# Mutating a minibinder against an Rrf2 family transcriptional regulator

Target, an Rrf2 family transcriptional regulator: MQITARVDYAVRALAELASTDGRAASRAELAENQDIPAKFLETILADLKRAGVVRSQRGAHGGYTLAARPEDVSIADVIRAVEGPLTSVRGSAPEDMEYAGSAAQLRDVWVAVRAGIRQVLESTTLQHLIDGRLPDGVQRLLEDSEAWRRR

Starting binder: ESPFTPEDVEEFAEFIIRFARERGDDELARRLLEASGGDLRVFFEKARIVYRELDPDIARLADEAYAALQ

Computed backbone of the complex, before any changes:
């Protein structure tokens, strides 16, 4: 699985909003602070608004705010908002894959991969990002030196 | 969605090159610049094809930038 530019920028923009403590931030402010192309951010904010993750308001003090508290918005929520459900491996739900012979266990491997990914993404909130303190389970993964090794 | 302004087109071209370099694909960045020869229409024509499989969102925006230059 690769993290797309769209997901990366969505999380970065939302982290900026989470840090404003309820103050509306303009699209221009978000784009400048996180070095996001204006056209890309425009599409991302439209999807986040459609999904109910942000609200927008007009006027001199207008812009965007989070629609929920930062502790209530997970990274998985953001991904679902801009890319859709976290259900597939190779374009299919892994529990529906069929493998035979010496590959019979491969379905279970893909289910386990998805479960591990979901565990990290569902447990990590925008609040964790802005506090700089990740969930214990995520932190334990980072304490393993193999997590940092290129292969 | 609003249309690409001339500034948006230039910003997005610079972004595509930066994005390729940040992901460690200096060869792709070089190929796009060389193929375009300074012509943004050629740049986005190539970029929208290249990114179709790499990042569909970049490909779609490149297609819109290409259309704006017509």
């Amino acid at each position: 699985m690769q993290i797309t530019a769209r997901v990366d920028y969505a999380v970065r923009a939302l982290a900026e909003l989470a840090s404003t403590d309820g103050r509306a931030a303009s699209r221009a402010e978000l784009a400048e602070n996180q070095d996001i192309p204006a056209k890309f951010l425009e599409t991302i904010l439209a999807d986040l608004k459609r999904a109910g993750v942000v609200r927008s308001q007009r006027g001199a003090h207008g812009g965007y705010t989070l629609a929920a508290r930062p502790e209530d918005v997970s990274i998985a929520d953001v991904i679902r908002a801009v890319e859709g459900p976290l259900t597939s491996v190779r374009g299919s739900a892994p529990e529906d894959m069929e493998y035979a012979g010496s590959a019979a266990q491969l379905r279970d491997v893909w289910v386990a991969v998805r479960a591990g990914i979901r565990q990290v993404l569902e447990s990590t909130t925008l609040q964790h990002l802005i506090d700089g303190r990740l969930p214990d389970g995520v932190q334990r993964l980072l304490e393993d030196s193999e997590a940092w090794r290129r292969r | 969605e609003s249309p690409f302004t001339p500034e948006d087109v230039e910003e997005f071209a610079e972004f595509i090159i930066r994005f390729a370099r940040e992901r460690g694909d200096d060869e792709l960045a070089r190929r796009l610049l060389e193929a375009s020869g300074g012509d943004l229409r050629v740049f986005f024509e190539k970029a929208r094809i290249v990114y179709r499989e790499l990042d569909p969102d970049i490909a779609r925006l490149a297609d819109e930038a290409y259309a704006a230059l017509q």

All structures and effects described here were computed, and none was measured by experiment.

## Step 1: Phenylalanine 15 to histidine

Phe15, in the binder's first helix, rested against the target's Tyr9, Pro37 and Phe40. The histidine variant was predicted to bind more weakly than the parent, the best design at the time, and was dropped. His15 could not be placed reliably, but its polar ring was presumably a poor match for this hydrophobic patch.

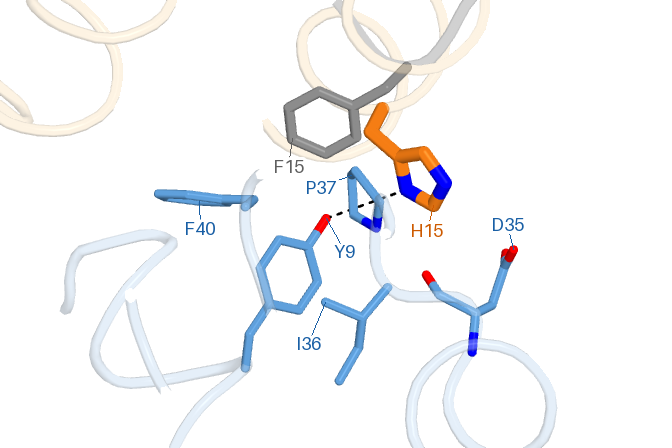
Phenylalanine 15 to histidine, with the old side chain in gray, the new one in orange and target residues including Tyr9, Pro37 and Phe40 in blue. These views use one predicted model apiece and draw its polar contacts as dashes; the text goes by what most predictions agree on, which may be fewer bonds.

## Step 2: Phenylalanine 19 to histidine

One turn further along, the binder's Phe19 lay against the target's Ala5. The histidine variant roughly tied with the parent on predicted affinity and was not kept. His19 only grazed Ala5, and the binder's Asp57 lost its salt bridge to the target's Arg6. Close packing on Ala5 from this position seemed to contribute little.

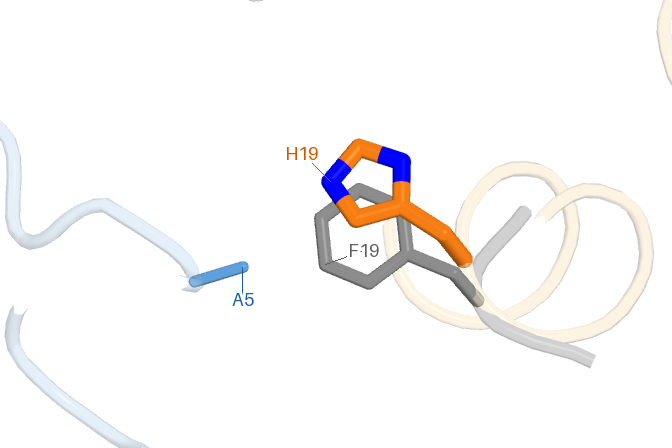
Phenylalanine 19 to histidine, beside the target's Ala5.

## Step 3: Phenylalanine 4 to tryptophan

Phe4, in the binder's N-terminal loop, leaned on the target's Lys39. The tryptophan form was predicted to perform better than the parent and replaced it. Trp4 kept the lysine contact, while the binder's Phe12 gained one with the target's Pro37. The broader ring may have covered the lysine's hydrocarbon stem more fully.

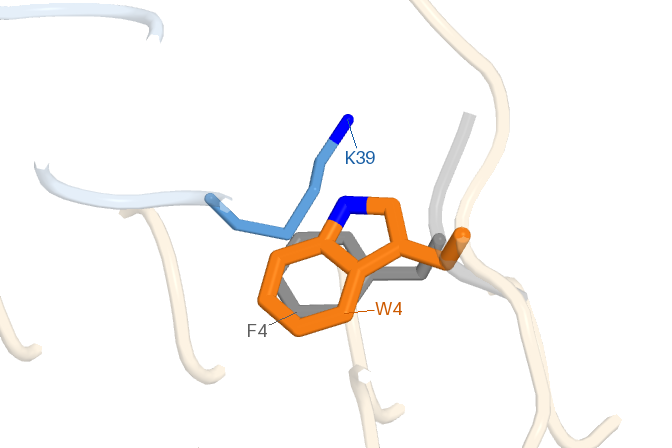
Phenylalanine 4 to tryptophan, beside the target's Lys39.

## Step 4: Aspartate 8 to asparagine

Asp8, in the binder's first helix, also touched the target's Lys39. Weaker binding was expected of the asparagine variant, so the parent stayed. Asn8 still met the lysine, but the binder's Ser2 lost a hydrogen bond to it. Since the two side chains are similar in size, removing a negative charge beside the positive lysine was the likely cost.

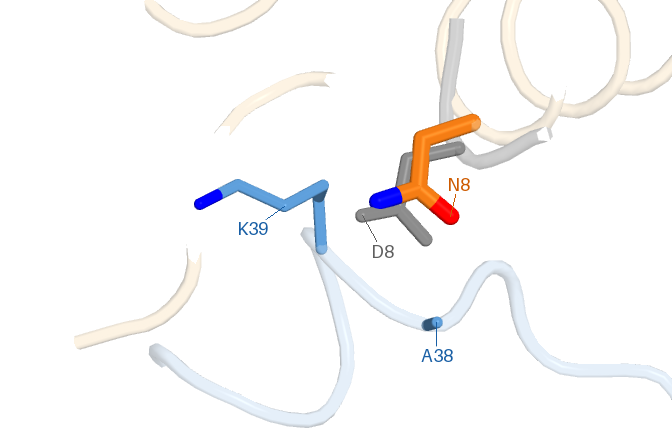
Aspartate 8 to asparagine, with the target's Ala38 and Lys39.

## Step 5: Phenylalanine 15 to aspartate

This mutation replaced the binder ring that covered the target's Tyr9, Pro37 and Phe40. Against the parent, the aspartate variant lost heavily on predicted affinity and was discarded. The position of Asp15 was uncertain. A short, charged side chain would probably leave the patch uncovered, or pay to shed its water if buried there.

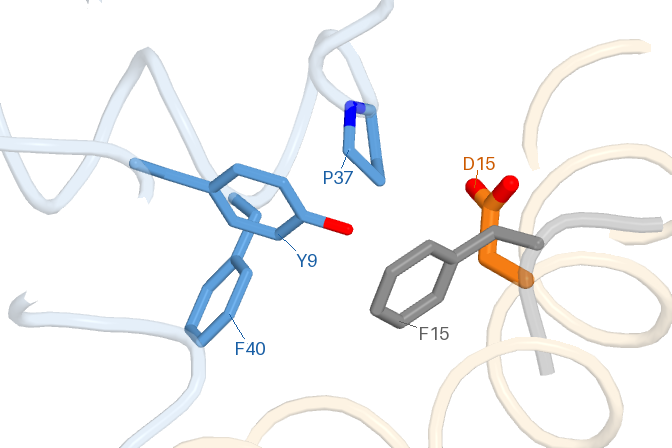
Phenylalanine 15 to aspartate, with the target's Tyr9, Pro37 and Phe40.

## Step 6: Leucine 61 to asparagine

Leu61, in the binder's fourth helix, sat against the target's Phe40. In the calculations, the asparagine form performed worse than the parent and was set aside. Asn61 still reached Phe40, but the binder's Phe15 no longer did, and its Glu1 came near the target's like-charged Glu42. A polar amide probably suited the aromatic ring less well, and added contacts with the target's Ala5 did not compensate.

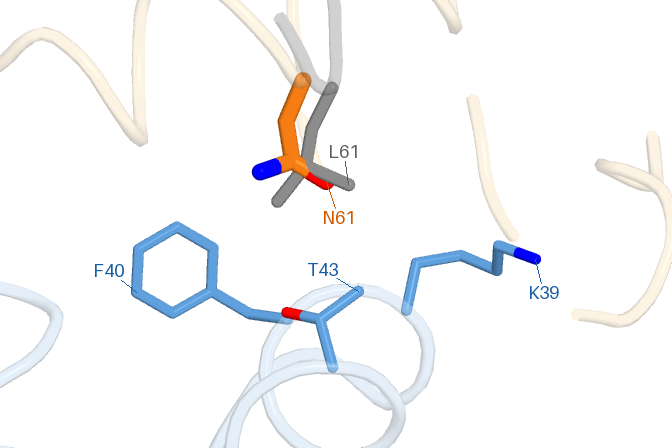
Leucine 61 to asparagine, with the target's Lys39, Phe40 and Thr43.

## Step 7: Isoleucine 58 to valine

In the parent's fourth helix, Ile58 only brushed the target's Phe40. The valine variant was predicted to bind on a par with the parent, which was retained. Val58 settled against Phe40 despite being smaller, suggesting that either branched hydrophobic residue could serve.

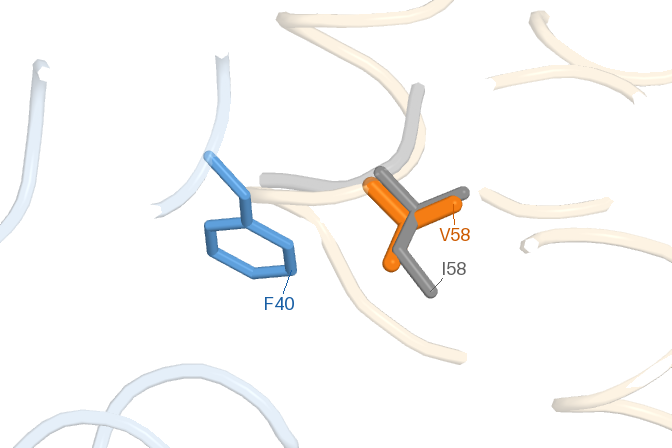
Isoleucine 58 to valine, beside the target's Phe40.

## Step 8: Glutamate 11 to isoleucine

Glu11, in the binder's first helix, lay along the target's Pro37 and hydrogen-bonded to the backbone of its Ala38. The isoleucine variant lost to the parent on computed affinity and was dropped. Ile11 scarcely reached Pro37, and a hydrocarbon side chain cannot accept a hydrogen bond. Together these changes probably explained the decline.

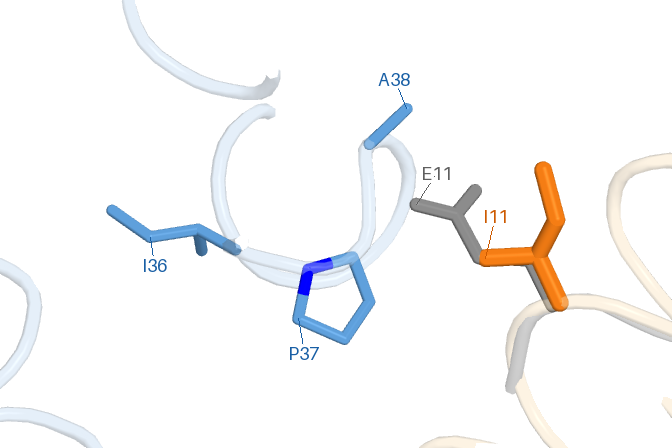
Glutamate 11 to isoleucine, with the target's Ile36, Pro37 and Ala38.

## Step 9: Aspartate 57 to glutamate

Asp57, in the binder's fourth helix, touched the target's Arg6 and Phe40, forming a salt bridge with the arginine while lying near the target's negative Glu83. The glutamate form was modelled as performing worse than the parent and was not kept. Glu57 preserved the packing and salt bridge and added a hydrogen bond to the target's Thr43, so the contacts did not explain the result. The extra length may have been awkward to accommodate.

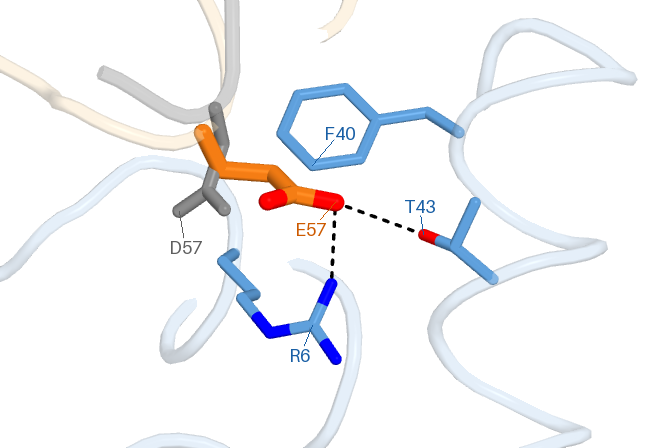
Aspartate 57 to glutamate, with the target's Arg6, Phe40 and Thr43.

## Step 10: Serine 2 to tyrosine

Ser2, in the binder's N-terminal loop, hydrogen-bonded to the target's Lys39 and Glu42 through both backbone and side chain. The tyrosine variant was expected to bind more weakly, leaving the parent in place. Tyr2 rested on both residues and hydrogen-bonded to the target's Arg27, but of the original bonds only the backbone one to Lys39 survived. The bulky ring apparently carried its hydroxyl too far out to replace serine's.

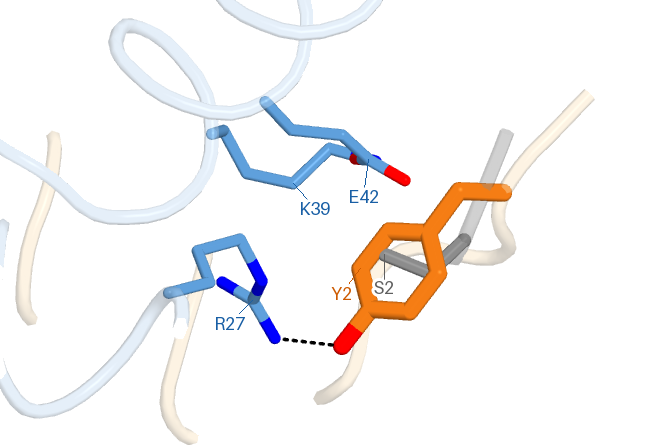
Serine 2 to tyrosine, with the target's Arg27, Lys39 and Glu42.

## Step 11: Aspartate 57 to tryptophan

The binder's Asp57, paired with the target's Arg6 and touching its Phe40, was exchanged for a large aromatic residue. The tryptophan variant fell behind the parent on predicted affinity and was discarded. Trp57 spread over the target's Arg6, Phe40, Thr43 and Ile44, but the salt bridge was gone, and the binder's Phe12 left the target's Pro37. Bulk here may have disturbed the fit elsewhere.

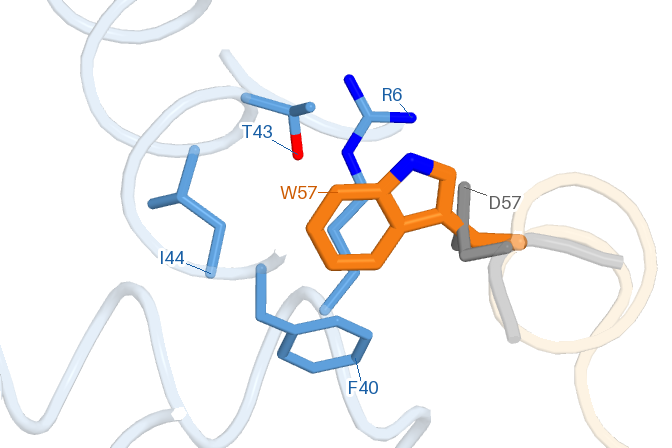
Aspartate 57 to tryptophan, with the target's Arg6, Phe40, Thr43 and Ile44.

## Step 12: Aspartate 57 to serine

Here the binder's Asp57, attracted to the target's Arg6 but close to its like-charged Glu83, became small and neutral. The serine form was predicted to outperform the parent and was carried forward, along with Trp4. Ser57 touched the target's Thr4, Arg6 and Phe40 and hydrogen-bonded to the Arg6 backbone. The binder's Leu54 gained a backbone hydrogen bond to the target's Gln2, and its Asp55 and Phe12 met the target's Thr4 and Phe40, respectively, although its Asp8 left the target's Lys39.

Since both larger replacements had fared worse, a small residue probably let this region settle against the target's N-terminal segment. That, with relief of the Glu83 repulsion, may have outweighed the lost salt bridge.

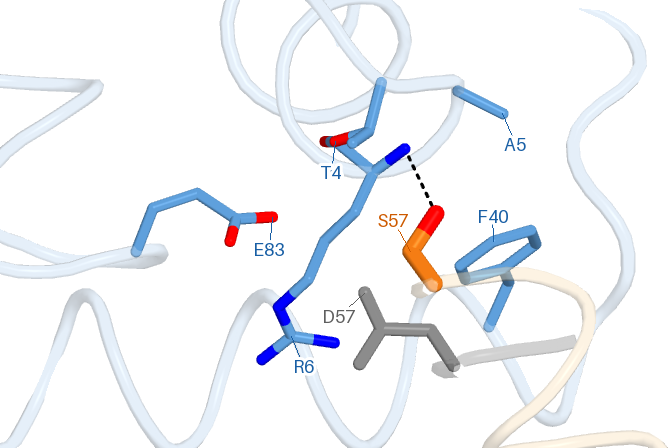
Aspartate 57 to serine, with the target's Thr4, Ala5, Arg6, Phe40 and Glu83.

## Step 13: Tryptophan 4 to tyrosine

In the new parent, Trp4 still lay against the target's Lys39. The tyrosine variant was predicted to bind far more weakly and was rejected. Tyr4 kept that contact, and the binder's Asp8 even gained a salt bridge to the lysine. However, the binder's Ser2 lost its hydrogen bonds to Lys39 and its backbone bond to the target's Glu42, suggesting that tryptophan had helped hold the loop in position.

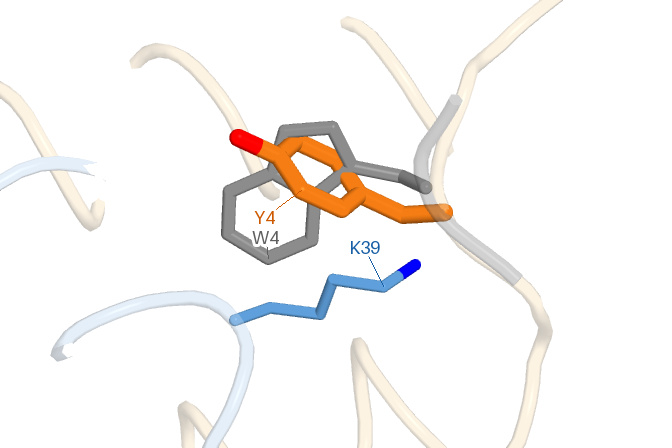
Tryptophan 4 to tyrosine, beside the target's Lys39.

## Step 14: Phenylalanine 12 to serine

Phe12, in the binder's first helix, contacted the target's Phe40. The serine variant drew about level on predicted affinity, and the parent stayed. Ser12 made no lasting contact, but new hydrogen bonds ran from the binder's Arg18 and Ser57 to the target's backbone at Asp35 and Ala5, respectively. These may have offset the lost packing, or the ring may have mattered little.

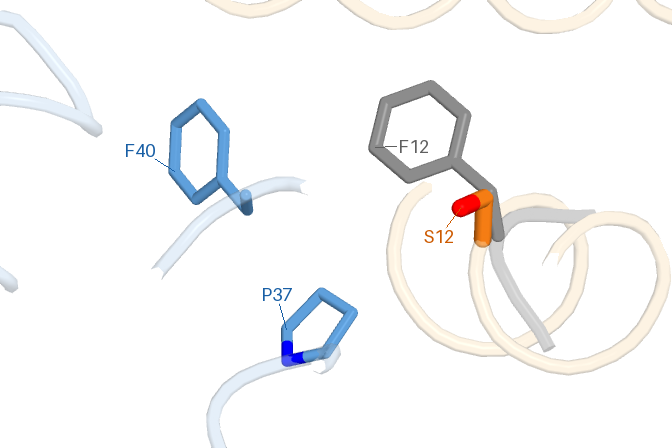
Phenylalanine 12 to serine, with the target's Pro37 and Phe40.

## Step 15: Leucine 61 to methionine

The binder's Leu61 bore on the target's Phe40 from the fourth helix. The methionine form performed better in the calculations and became the parent. Met61 touched Phe40 and extended to the target's Lys39 and Thr43. The binder's Asp8 returned to Lys39, while its Ser57 and Ile58 left Phe40. A longer, flexible side chain probably covered more surface while keeping the hydrophobic character that asparagine lacked.

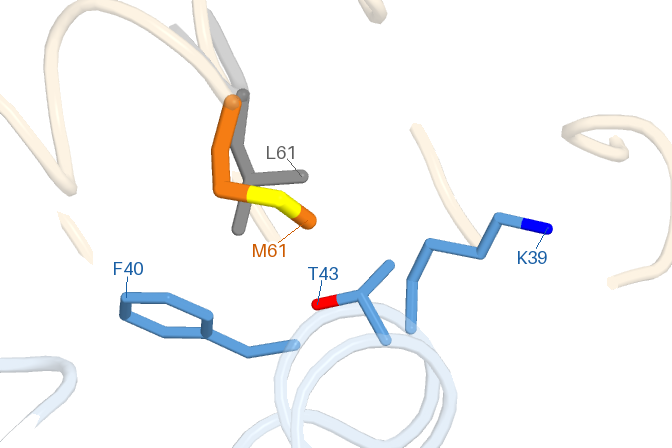
Leucine 61 to methionine, with the target's Lys39, Phe40 and Thr43.

## Step 16: Phenylalanine 15 to glutamine

The binder's Phe15 still spanned the target's Tyr9, Pro37 and Phe40. The glutamine variant was expected to bind far more weakly than the parent and was discarded. Gln15 reached only Pro37, and the binder's Glu11 lost its hold on the target's Pro37 and Ala38. As with histidine and aspartate, a polar group seemed unable to stand in for the hydrophobic ring.

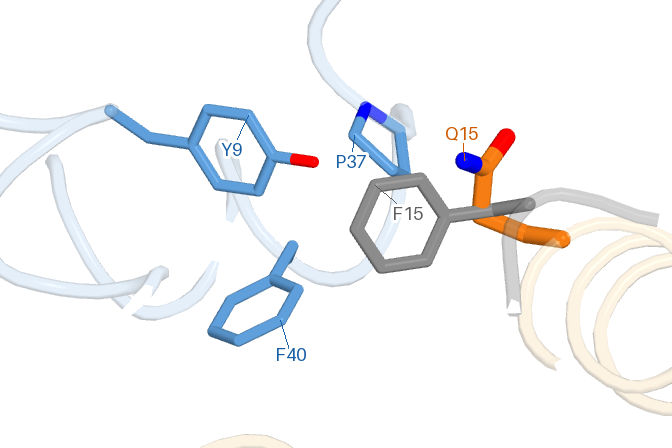
Phenylalanine 15 to glutamine, with the target's Tyr9, Pro37 and Phe40.

## Step 17: Phenylalanine 19 to tyrosine

This mutation added a hydroxyl to the binder ring resting on the target's Ala5. The tyrosine variant roughly tied with the parent on computed affinity and was not adopted. Tyr19 kept the contact and, like histidine, pointed to a position tolerant of polarity.

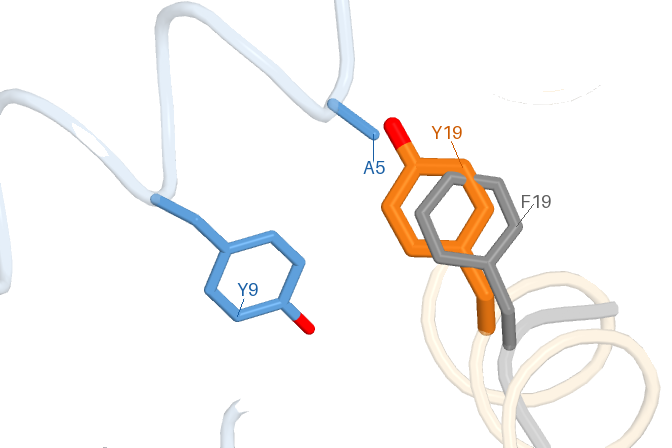
Phenylalanine 19 to tyrosine, with the target's Ala5 and Tyr9.

## The resulting design

The best design combined phenylalanine 4 to tryptophan, aspartate 57 to serine and leucine 61 to methionine. It was predicted to bind far better than the starting binder, and its interface was modelled with confidence.

Final binder: ESPWTPEDVEEFAEFIIRFARERGDDELARRLLEASGGDLRVFFEKARIVYRELDPSIARMADEAYAALQ

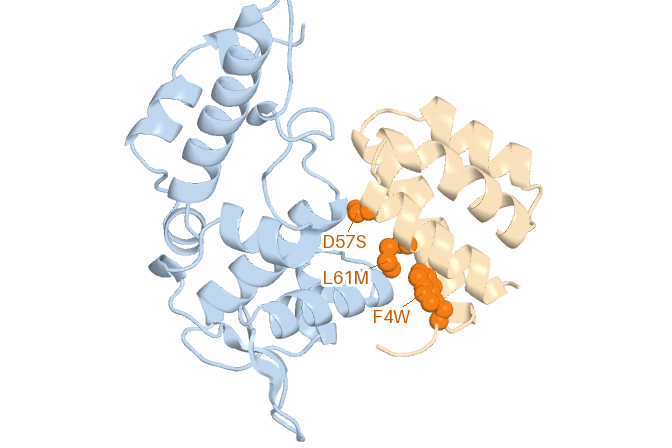
The final complex, with the target in pale blue, the binder in pale orange and the mutated side chains as orange spheres.

## What the target wanted from a binder

The predictions favored hydrophobic cover for the target's Tyr9, Pro37 and Phe40, with phenylalanine at binder position 15 and methionine at 61. Around the target's Lys39 and Glu42, they favored a binder with a small hydrogen-bonding serine at 2, a broad tryptophan ring at 4 and a negative aspartate at 8. They also favored hydrogen bonds to the target's backbone, from glutamate at binder position 11 and a small, neutral serine at 57. Binder positions 12, 19 and 58 tolerated the few replacements tried.

The predictions argued against polar residues at binder positions 15 and 61, tyrosine at 2 or 4, a neutral amide at 8, a hydrocarbon side chain at 11 and larger residues at 57, even when those made additional contacts.